# Mutating a nanobody against a Saccharospirillum DUF1653 protein

The nanobody covered a patch of strands and loops on a DUF1653 domain-containing protein from Saccharospirillum. This surface mixed aromatic rings with charged side chains and exposed backbone, and all three binding loops (CDR1, CDR2 and CDR3) reached it. Both the structures and the effect of each mutation were inferred by computation, not measured.

Target sequence, possibly one domain of the protein: MGVSVAVVKPGIYQHFKGPTYRVIGLSRHSETEAPLVVYQCLYGDFDLWVRPLESFESQAEWEGEIVERFKWIQPLSEADWLALGKALASDSFSDSSNSEV

Starting nanobody: QVQLVESGGGSAQPGGSLRLSCAVSGSTDFLAIMGWFRQAPGKQRELVARIRNSDGKINYADSVKGRFTISRDNGWNTVYLQSNSLKPEDSAVYYCNVELLRPGGDGSDDYWGQGTQVTVSS

Predicted complex (target, then binder):
């Protein structure tokens, strides 16, 4: 198999300050090729987002201890994948109430 | 965009009480921490009290333990500081502070109120 490939395990992750996310995996910025983690926030508007891999994998200090910034909790369930598919498949992103930049 | 509106500051006699309030509005981000800081002239801003919303853990500065009580409403829309047994040393501008996690989740965005003056006569 290949050598030394950056990977992000799909799953539910928890940020050390509490909230959780559905993490799909790794992508690349089309212009810079920077690696980006694709995820859905499980709070607020439940939007899909990307963030730099380096920031996703970083550690944090919390109350004097070094902790994982995002900790893998469990694999994505069938229901999780269905929810992600619906969010990705929607053709009404820009047709709802607001235009996004 | 988050708006923080503090109220309840003012003057007090030593041994008196004041109740500070901070109304928080305007965001769907995760509201992770709510708290109060203070700054006296010529001093650095210091923590007074904070609540971690995920588990309700509360921290107080040693200088206010047993005298001040932080609390919040059920909806996390308002955080309070009940300040009892006030001393001249408690005179400062008190700032409401919240930490929000953006949907991106990297780092906290700190938001601060304009501050409310507490003056305890000497």
């Amino acid at each position: 198999m290949g050598v030394s490939v950056a990977v992000v395990k799909p799953g539910i992750y928890q940020h050390f300050k509490g909230p959780t996310y559905r993490v799909i995996g790794l992508s690349r910025h089309s212009e810079t090729e920077a690696p980006l983690v694709v995820y859905q926030c499980l709070y607020g508007d439940f939007d899909l987002w990307v963030r730099p891999l380096e920031s996703f994998e970083s550690q944090a200090e919390w109350e004097g201890e070094i902790v994982e910034r995002f900790k893998w909790i469990q694999p994505l369930s069938e229901a999780d994948w269905l929810a992600l598919g619906k969010a990705l498949a929607s053709d009404s992103f820009s047709d709802s109430s607001n235009s996004e930049v | 965009q988050v708006q923080l509106v503090e109220s309840g500051g003012g003057s007090a006699q030593p041994g008196g009480s004041l109740r500070l309030s901070c109304a928080v509005s305007g965001s769907t981000d995760f509201l992770a921490i709510m708290g109060w800081f203070r700054q006296a002239p010529g001093k650095q801003r210091e923590l007074v009290a904070r609540i971690r919303n995920s588990d309700g853990k509360i921290n107080y500065a040693d200088s206010v333990k047993g005298r001040f009580t932080i609390s919040r409403d059920n909806g996390w829309n308002t955080v309070y500081l009940q300040s009892n047994s006030l001393k001249p040393e408690d005179s400062a501008v008190y700032y409401c502070n919240v930490e929000l996690l953006r949907p991106g989740g990297d780092g906290s965005d700190d938001y601060w109120g304009q501050g409310t003056q507490v003056t305890v006569s000497s």

Numbering ran sequentially along each chain, without an antibody scheme. Residues belong to the nanobody unless assigned to the target. Each mutant was built from, and compared with, the parent sequence, meaning the best design up to that point.

## F30L, L101D and G104T

F30 in CDR1 rested on target P19 and Y43. In CDR3, L101 lay against target H15 and P19, and the G104 backbone hydrogen-bonded to target Y39 and R51. With all three mutations applied, predicted binding was reduced, and the parent stayed. No reliable pose emerged. A charge at a packing site or a branched residue replacing glycine could have hurt, but the effects were inseparable.

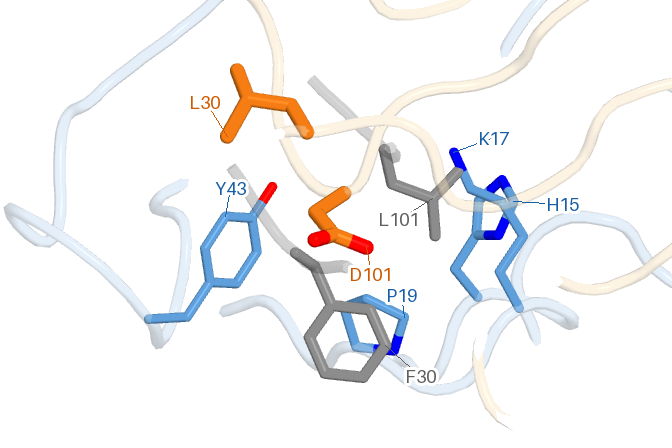
L101D and F30L near target H15, K17, P19 and Y43, with old side chains gray, new ones orange and target residues blue. Each close-up shows one of several predicted models, with close polar atoms joined by dashes; only those that persist from model to model count as bonds in the text.

## F30V

Valine alone replaced the ring that lay on target P19 and Y43. The mutant was expected to bind less avidly than the parent sequence and was dropped. Its placement was uncertain, so contacts offered no explanation, though branching close to the backbone may have suited this spot poorly.

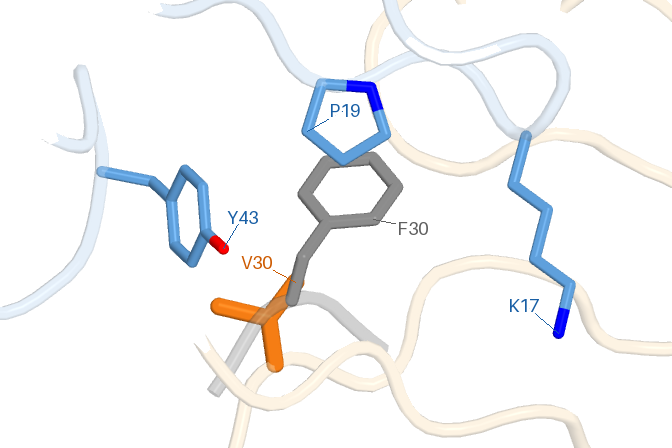
F30V beside target K17, P19 and Y43.

## D106L

D106 in CDR3 formed salt bridges with target R51 and R69 and a hydrogen bond with target S55. The change to leucine did not appreciably alter predicted affinity, and the parent was kept. L106 settled against target W49, while the G104 and G105 backbones gained hydrogen bonds to target Y43. These gains may have offset the lost charge pairing.

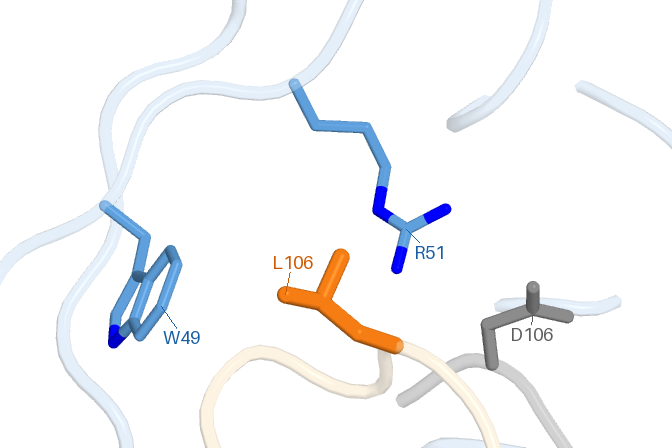
D106L near target W49 and R51, with the old binder laid onto the new pose.

## S54P

S54 in CDR2 sat against target G18. Judged against the parent sequence, S54P conferred little change in modelled binding and was not adopted. Proline kept that contact in a shifted pose. R50 reached target W62, and R52 met target K17 and the F16 backbone, but L101 left target H15, suggesting an even trade.

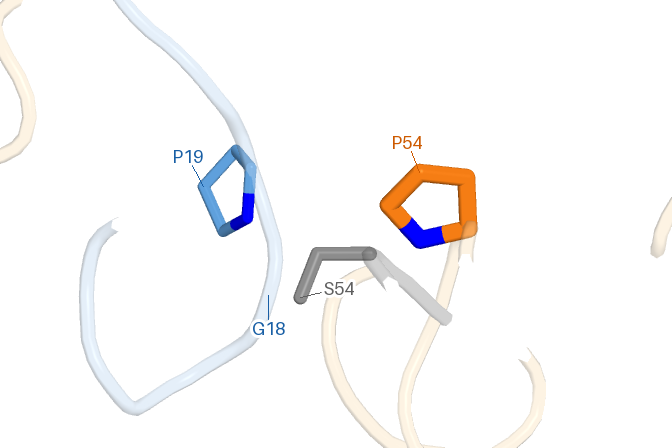
S54P near target G18 and P19, with the old binder laid onto the new pose.

## A32P, L101G and G104S

A32 in CDR1 grazed target K17, L101 contacted target H15 and P19, and G104 bonded through its backbone to target Y39 and R51. Under these mutations, computed affinity moved downward, and the parent remained. The complex could not be modelled with confidence. Lost leucine packing or altered loop geometry was plausible, but no single cause was isolated.

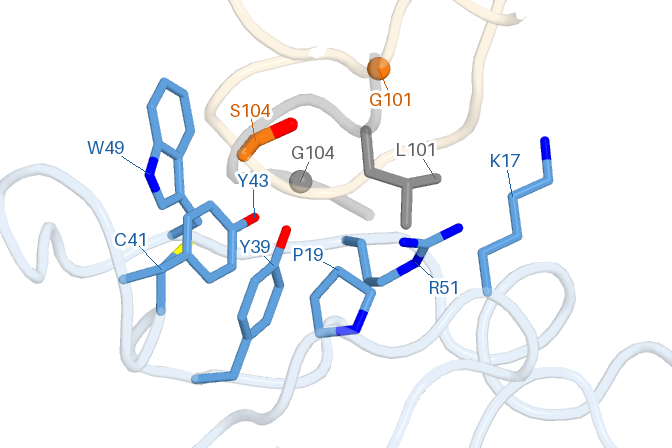
G104S and L101G among target K17, P19, Y39, C41, Y43, W49 and R51.

## F30S

Logged F30S, at the phenylalanine resting on target P19 and Y43. Predicted affinity improved, and this mutant became the parent sequence. S30 still touched target Y43, and the G105 backbone gained a hydrogen bond to it, although D106 lost its salt bridge to target R51. Since valine had fared worse, the advantage may have come from a small, unbranched residue letting the loops settle around the tyrosine.

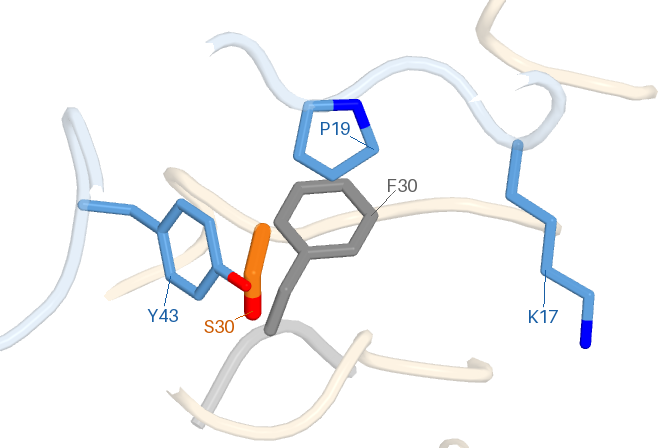
F30S beside target K17, P19 and Y43.

## D29G

D29 in CDR1 leaned on target Y43. With D29G applied, predicted binding was enhanced, and the mutation was carried forward. G29 only brushed target P19 and Y43, so new contacts did not explain the gain. Removing a charge beside the ring, or freeing the backbone, may have helped.

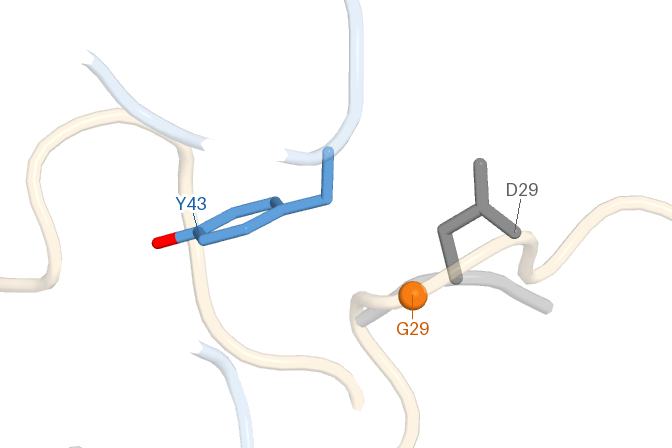
D29G next to target Y43.

## G107S

G107 in CDR3 had no consistent contact with the target. The binder with G107S was expected to bind more avidly than the parent sequence, and it took over as parent. S107 made only glancing contact with target K17. Serine is less flexible than glycine and may have steadied the loop.

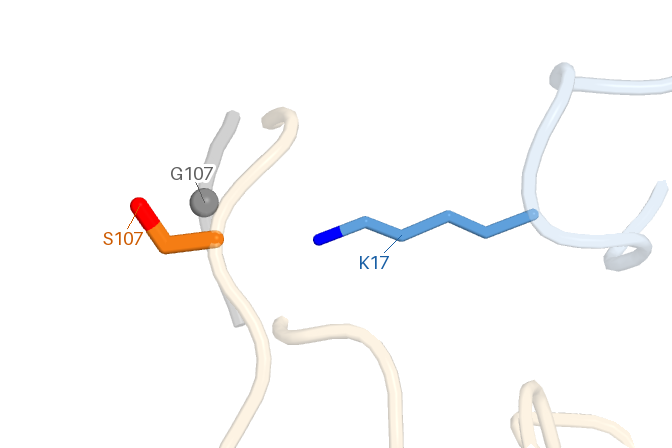
G107S near target K17.

## R52M

R52 in CDR2 lay on target W62 and now formed salt bridges with target E63 and E65. The change to methionine greatly decreased predicted affinity and was discarded. M52 preserved the tryptophan contact but could not pair with the glutamates, so the positive charge appeared to be what mattered.

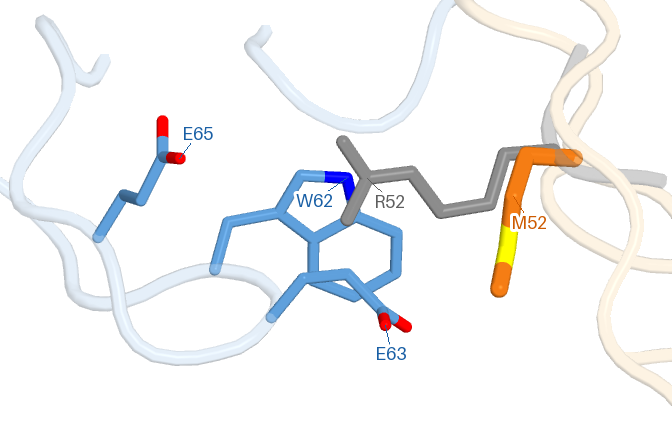
R52M with target W62, E63 and E65.

## D106A

In this parent, D106 hydrogen-bonded to target H15, bonded through its backbone to target K17, and paired with both target R51 and R69. Judged against the parent sequence, D106A conferred sharply diminished binding in the model and was set aside. No dependable pose was found. Alanine offered neither the charge nor the packing surface that had perhaps compensated when leucine was tried in the starting design.

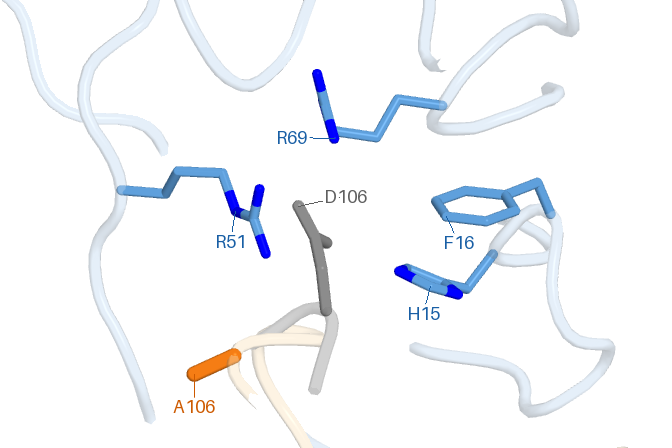
D106A near target H15, F16, R51 and R69, with the mutant laid onto the earlier design's pose.

## S54A

S54 now hydrogen-bonded to the backbone of target F16. Under S54A, computed affinity hardly moved, and serine was retained. A54 and L101 came against target K17, S30 met target P19, and the G104 backbone bonded to target Y43. As with proline, the hydroxyl seemed replaceable by other contacts.

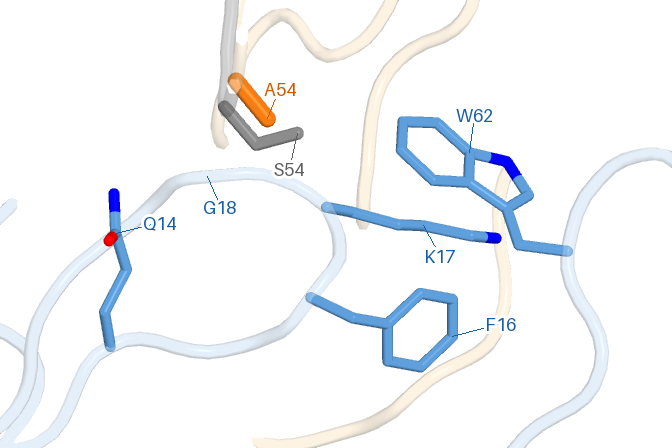
S54A among target Q14, F16, K17, G18 and W62.

## P103W

Logged P103W, at the CDR3 proline nestled against target Y43 and W49. Predicted affinity worsened greatly, and the parent stood. W103 kept only the target W49 contact. D106 gained packing against target R69, while K57 lost a salt bridge to target E65. The large ring probably fitted poorly where compact, rigid proline had shaped the loop.

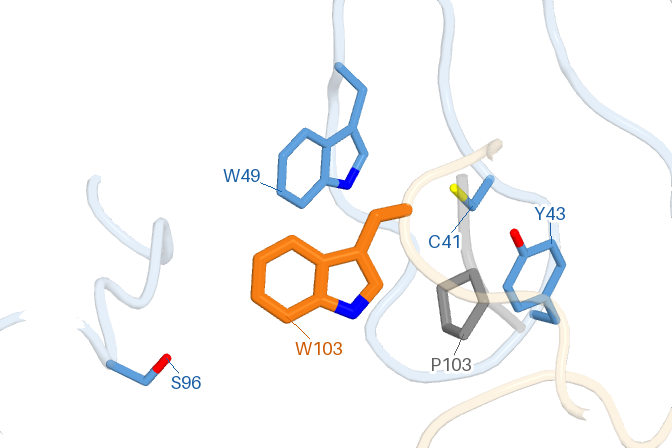
P103W near target C41, Y43, W49 and S96.

## P103K

Lysine replaced the same proline against target Y43 and W49. With P103K applied, predicted binding was severely reduced, and the mutation was not kept. The binder's position became uncertain. Two very different substitutes had now fared badly, suggesting that proline's shape or backbone restraint was important.

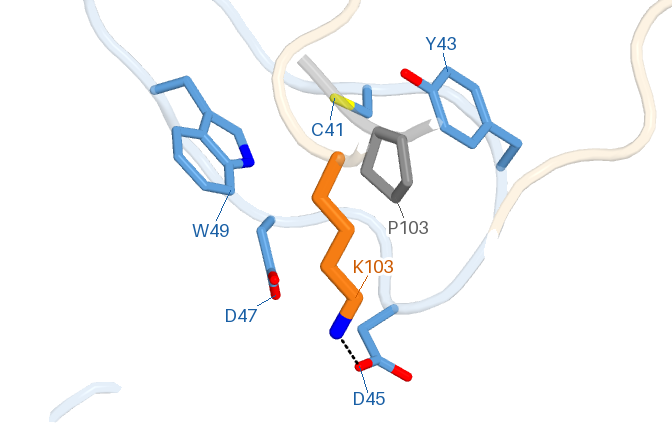
P103K near target C41, Y43, D45, D47 and W49.

## L31R, E99S and D106Y

L31 in CDR1 lightly touched target K17 and P19, and E99 in CDR3 skimmed target K17. D106 engaged target H15, K17, R51 and R69. This mutant was expected to bind far less avidly than the parent sequence and was dropped.

In a shifted pose, R31 lay on target P19 and Y43, S99 hydrogen-bonded to target K17, and Y106 scarcely reached target R51. Other contacts were reshuffled, with S30 leaving target Y43 and R50 replacing R52 on target W62. Losing the aspartate could have sufficed, given D106A, but the other mutations may have contributed.

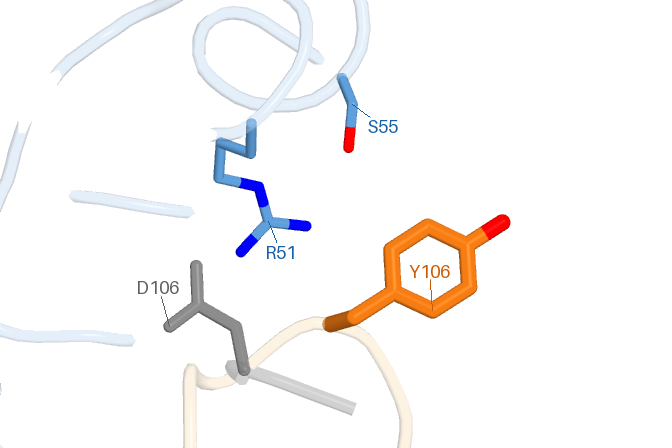
D106Y near target R51 and S55, with the old binder laid onto the new pose.

## D106Q

Glutamine replaced the aspartate that held target H15, K17, R51 and R69. The change strongly decreased computed affinity, leaving the parent in place. No trustworthy pose resulted. Glutamine can hydrogen-bond but is longer and neutral, so polarity alone apparently could not stand in for a carboxylate beside the target's arginines.

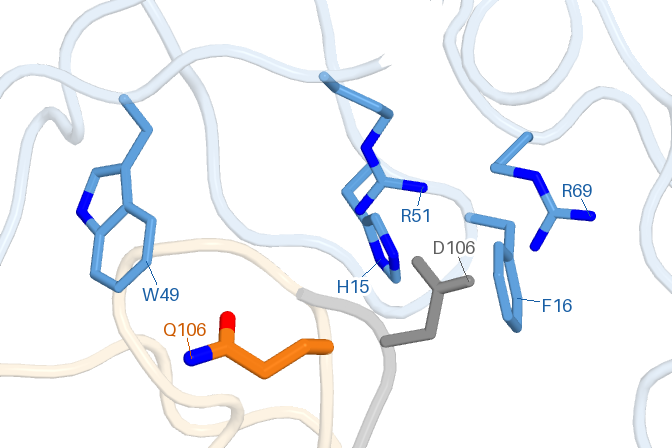
D106Q near target H15, F16, W49, R51 and R69, with the mutant laid onto the earlier design's pose.

## S27T, G29M and G104K

In CDR1, S27 grazed target G44, and G29 brushed target P19 and Y43. The G104 backbone bonded to target Y39 and R51. Judged against the parent sequence, the trio conferred much poorer predicted binding and was rejected. The pose was unresolved. Replacing two glycines with long side chains may have crowded the interface, though neither mutation was tested alone.

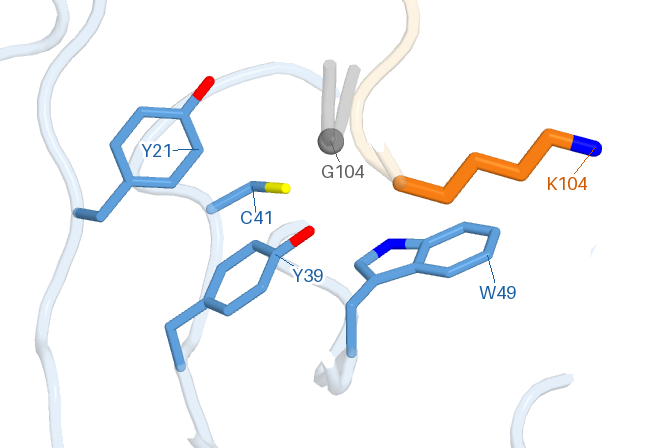
G104K among target Y21, Y39, C41 and W49.

## L31Y, S54Y and D106S

L31 skimmed target K17 and P19, S54 bonded to the target F16 backbone, and D106 engaged target H15, K17, R51 and R69. Under these mutations, modelled affinity moved steeply downward, and the parent was unchanged. No convincing complex formed. Removal of the aspartate was again a likely cause, leaving the effect of the two tyrosines unknown.

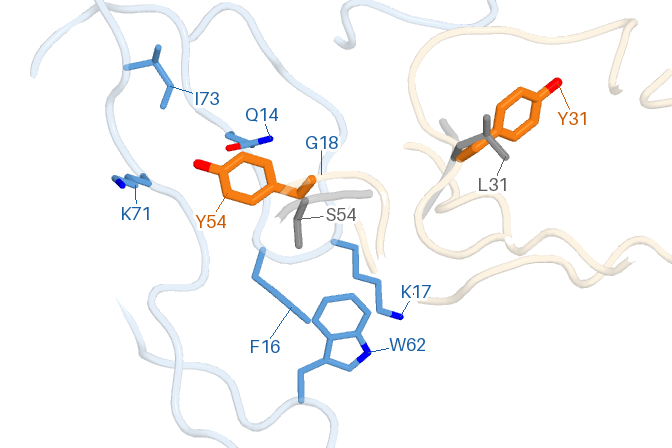
S54Y and L31Y near target Q14, F16, K17, G18, W62, K71 and I73, with the mutant laid onto the earlier design's pose.

## L31P, N53Q and S108T

Logged three mutations. L31 had lightly touched target K17 and P19, N53 in CDR2 had made no lasting contact, and S108 in CDR3 had hydrogen-bonded to target K17. Predicted affinity improved, and all three entered the parent sequence.

P31 had no persistent target contact, Q53 reached target G18 and P19, and T108 lay against target K17. S30 gained target P19, A32 gained target W62, and the S54 backbone bonded to target Q14. Meanwhile R52 left target W62, and the S54 bond to target F16 and the K57 bridge to target E65 disappeared. Broader packing or a stiffer CDR1 may have helped, but no one mutation could be credited.

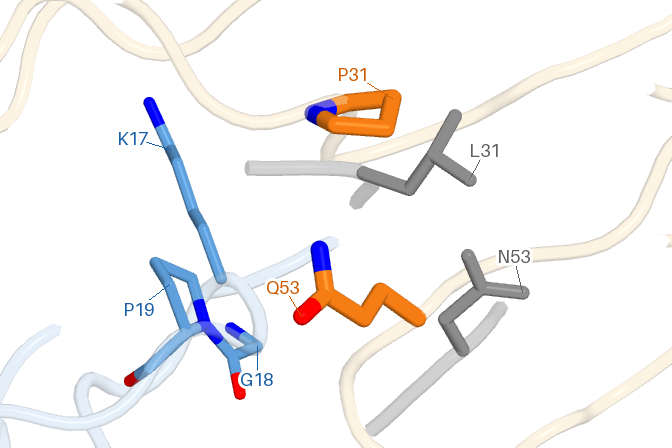
N53Q and L31P near target K17, G18 and P19.

## S30A

S30 rested on target P19 and Y43. With S30A applied, predicted binding was roughly maintained, and serine stayed. Alanine kept both contacts, although Q53 lost target P19 and L101 lost target K17. Small size, more than the hydroxyl, seemed to suit this position.

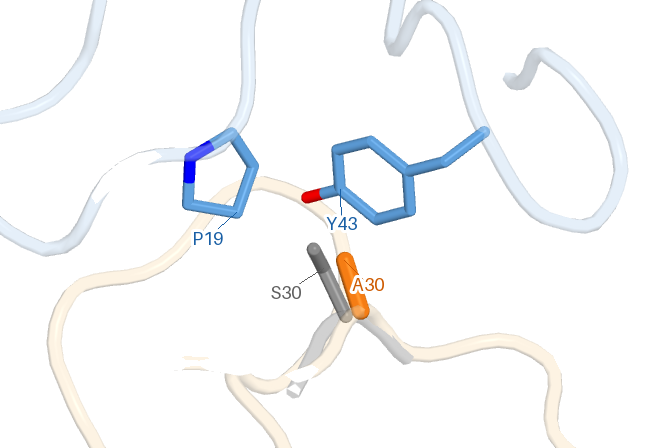
S30A beside target P19 and Y43.

## The resulting design

The best design carried D29G, F30S, L31P, N53Q, G107S and S108T. It was predicted to bind far better than the starting nanobody, with a confidently modelled interface.

Final sequence: QVQLVESGGGSAQPGGSLRLSCAVSGSTGSPAIMGWFRQAPGKQRELVARIRQSDGKINYADSVKGRFTISRDNGWNTVYLQSNSLKPEDSAVYYCNVELLRPGGDSTDDYWGQGTQVTVSS

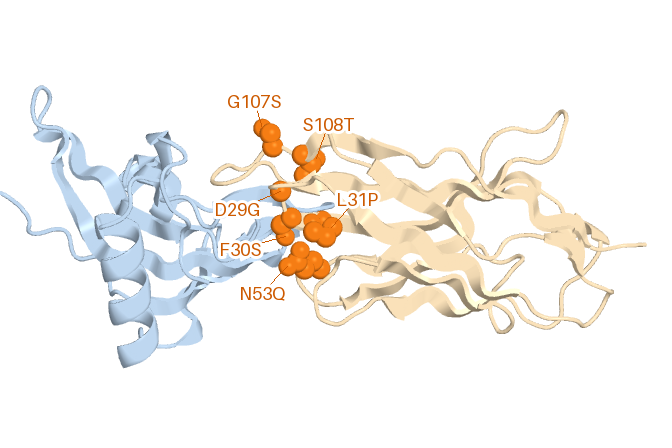
The whole final complex, with the target pale blue, the binder pale orange and side chains that differ from the start as orange spheres.

## What this target wants from a binder

The predictions favored a CDR3 with proline at 103 against target W49, followed by glycines at 104 and 105 whose backbones bonded to target Y39, Y43, R51 and H15. Aspartate at 106 paired with target R51 and R69 and also held target H15 and K17. Leucine there was tolerated in the starting design, but every replacement tried in the improved parent was very costly. L101 supplied nonpolar packing on target H15, K17 and P19. It and G104 were changed only in combinations, all unfavorable, so their individual importance was less certain.

In CDR2, the predictions favored a positive charge at 52, which joined R50 in pairing with target E63, while position 54 tolerated serine, alanine or proline. In CDR1, they favored glycine at 29 and serine or alanine at 30, beside target P19 and Y43, with A32 and I33 covering target W62. Serine was preferred to glycine at 107, and P31, Q53 and T108 were supported only as a group. The changes the predictions argued most clearly for avoiding were valine at 30, tryptophan or lysine at 103, and loss of the charge at 52 or, in the improved binder, at 106.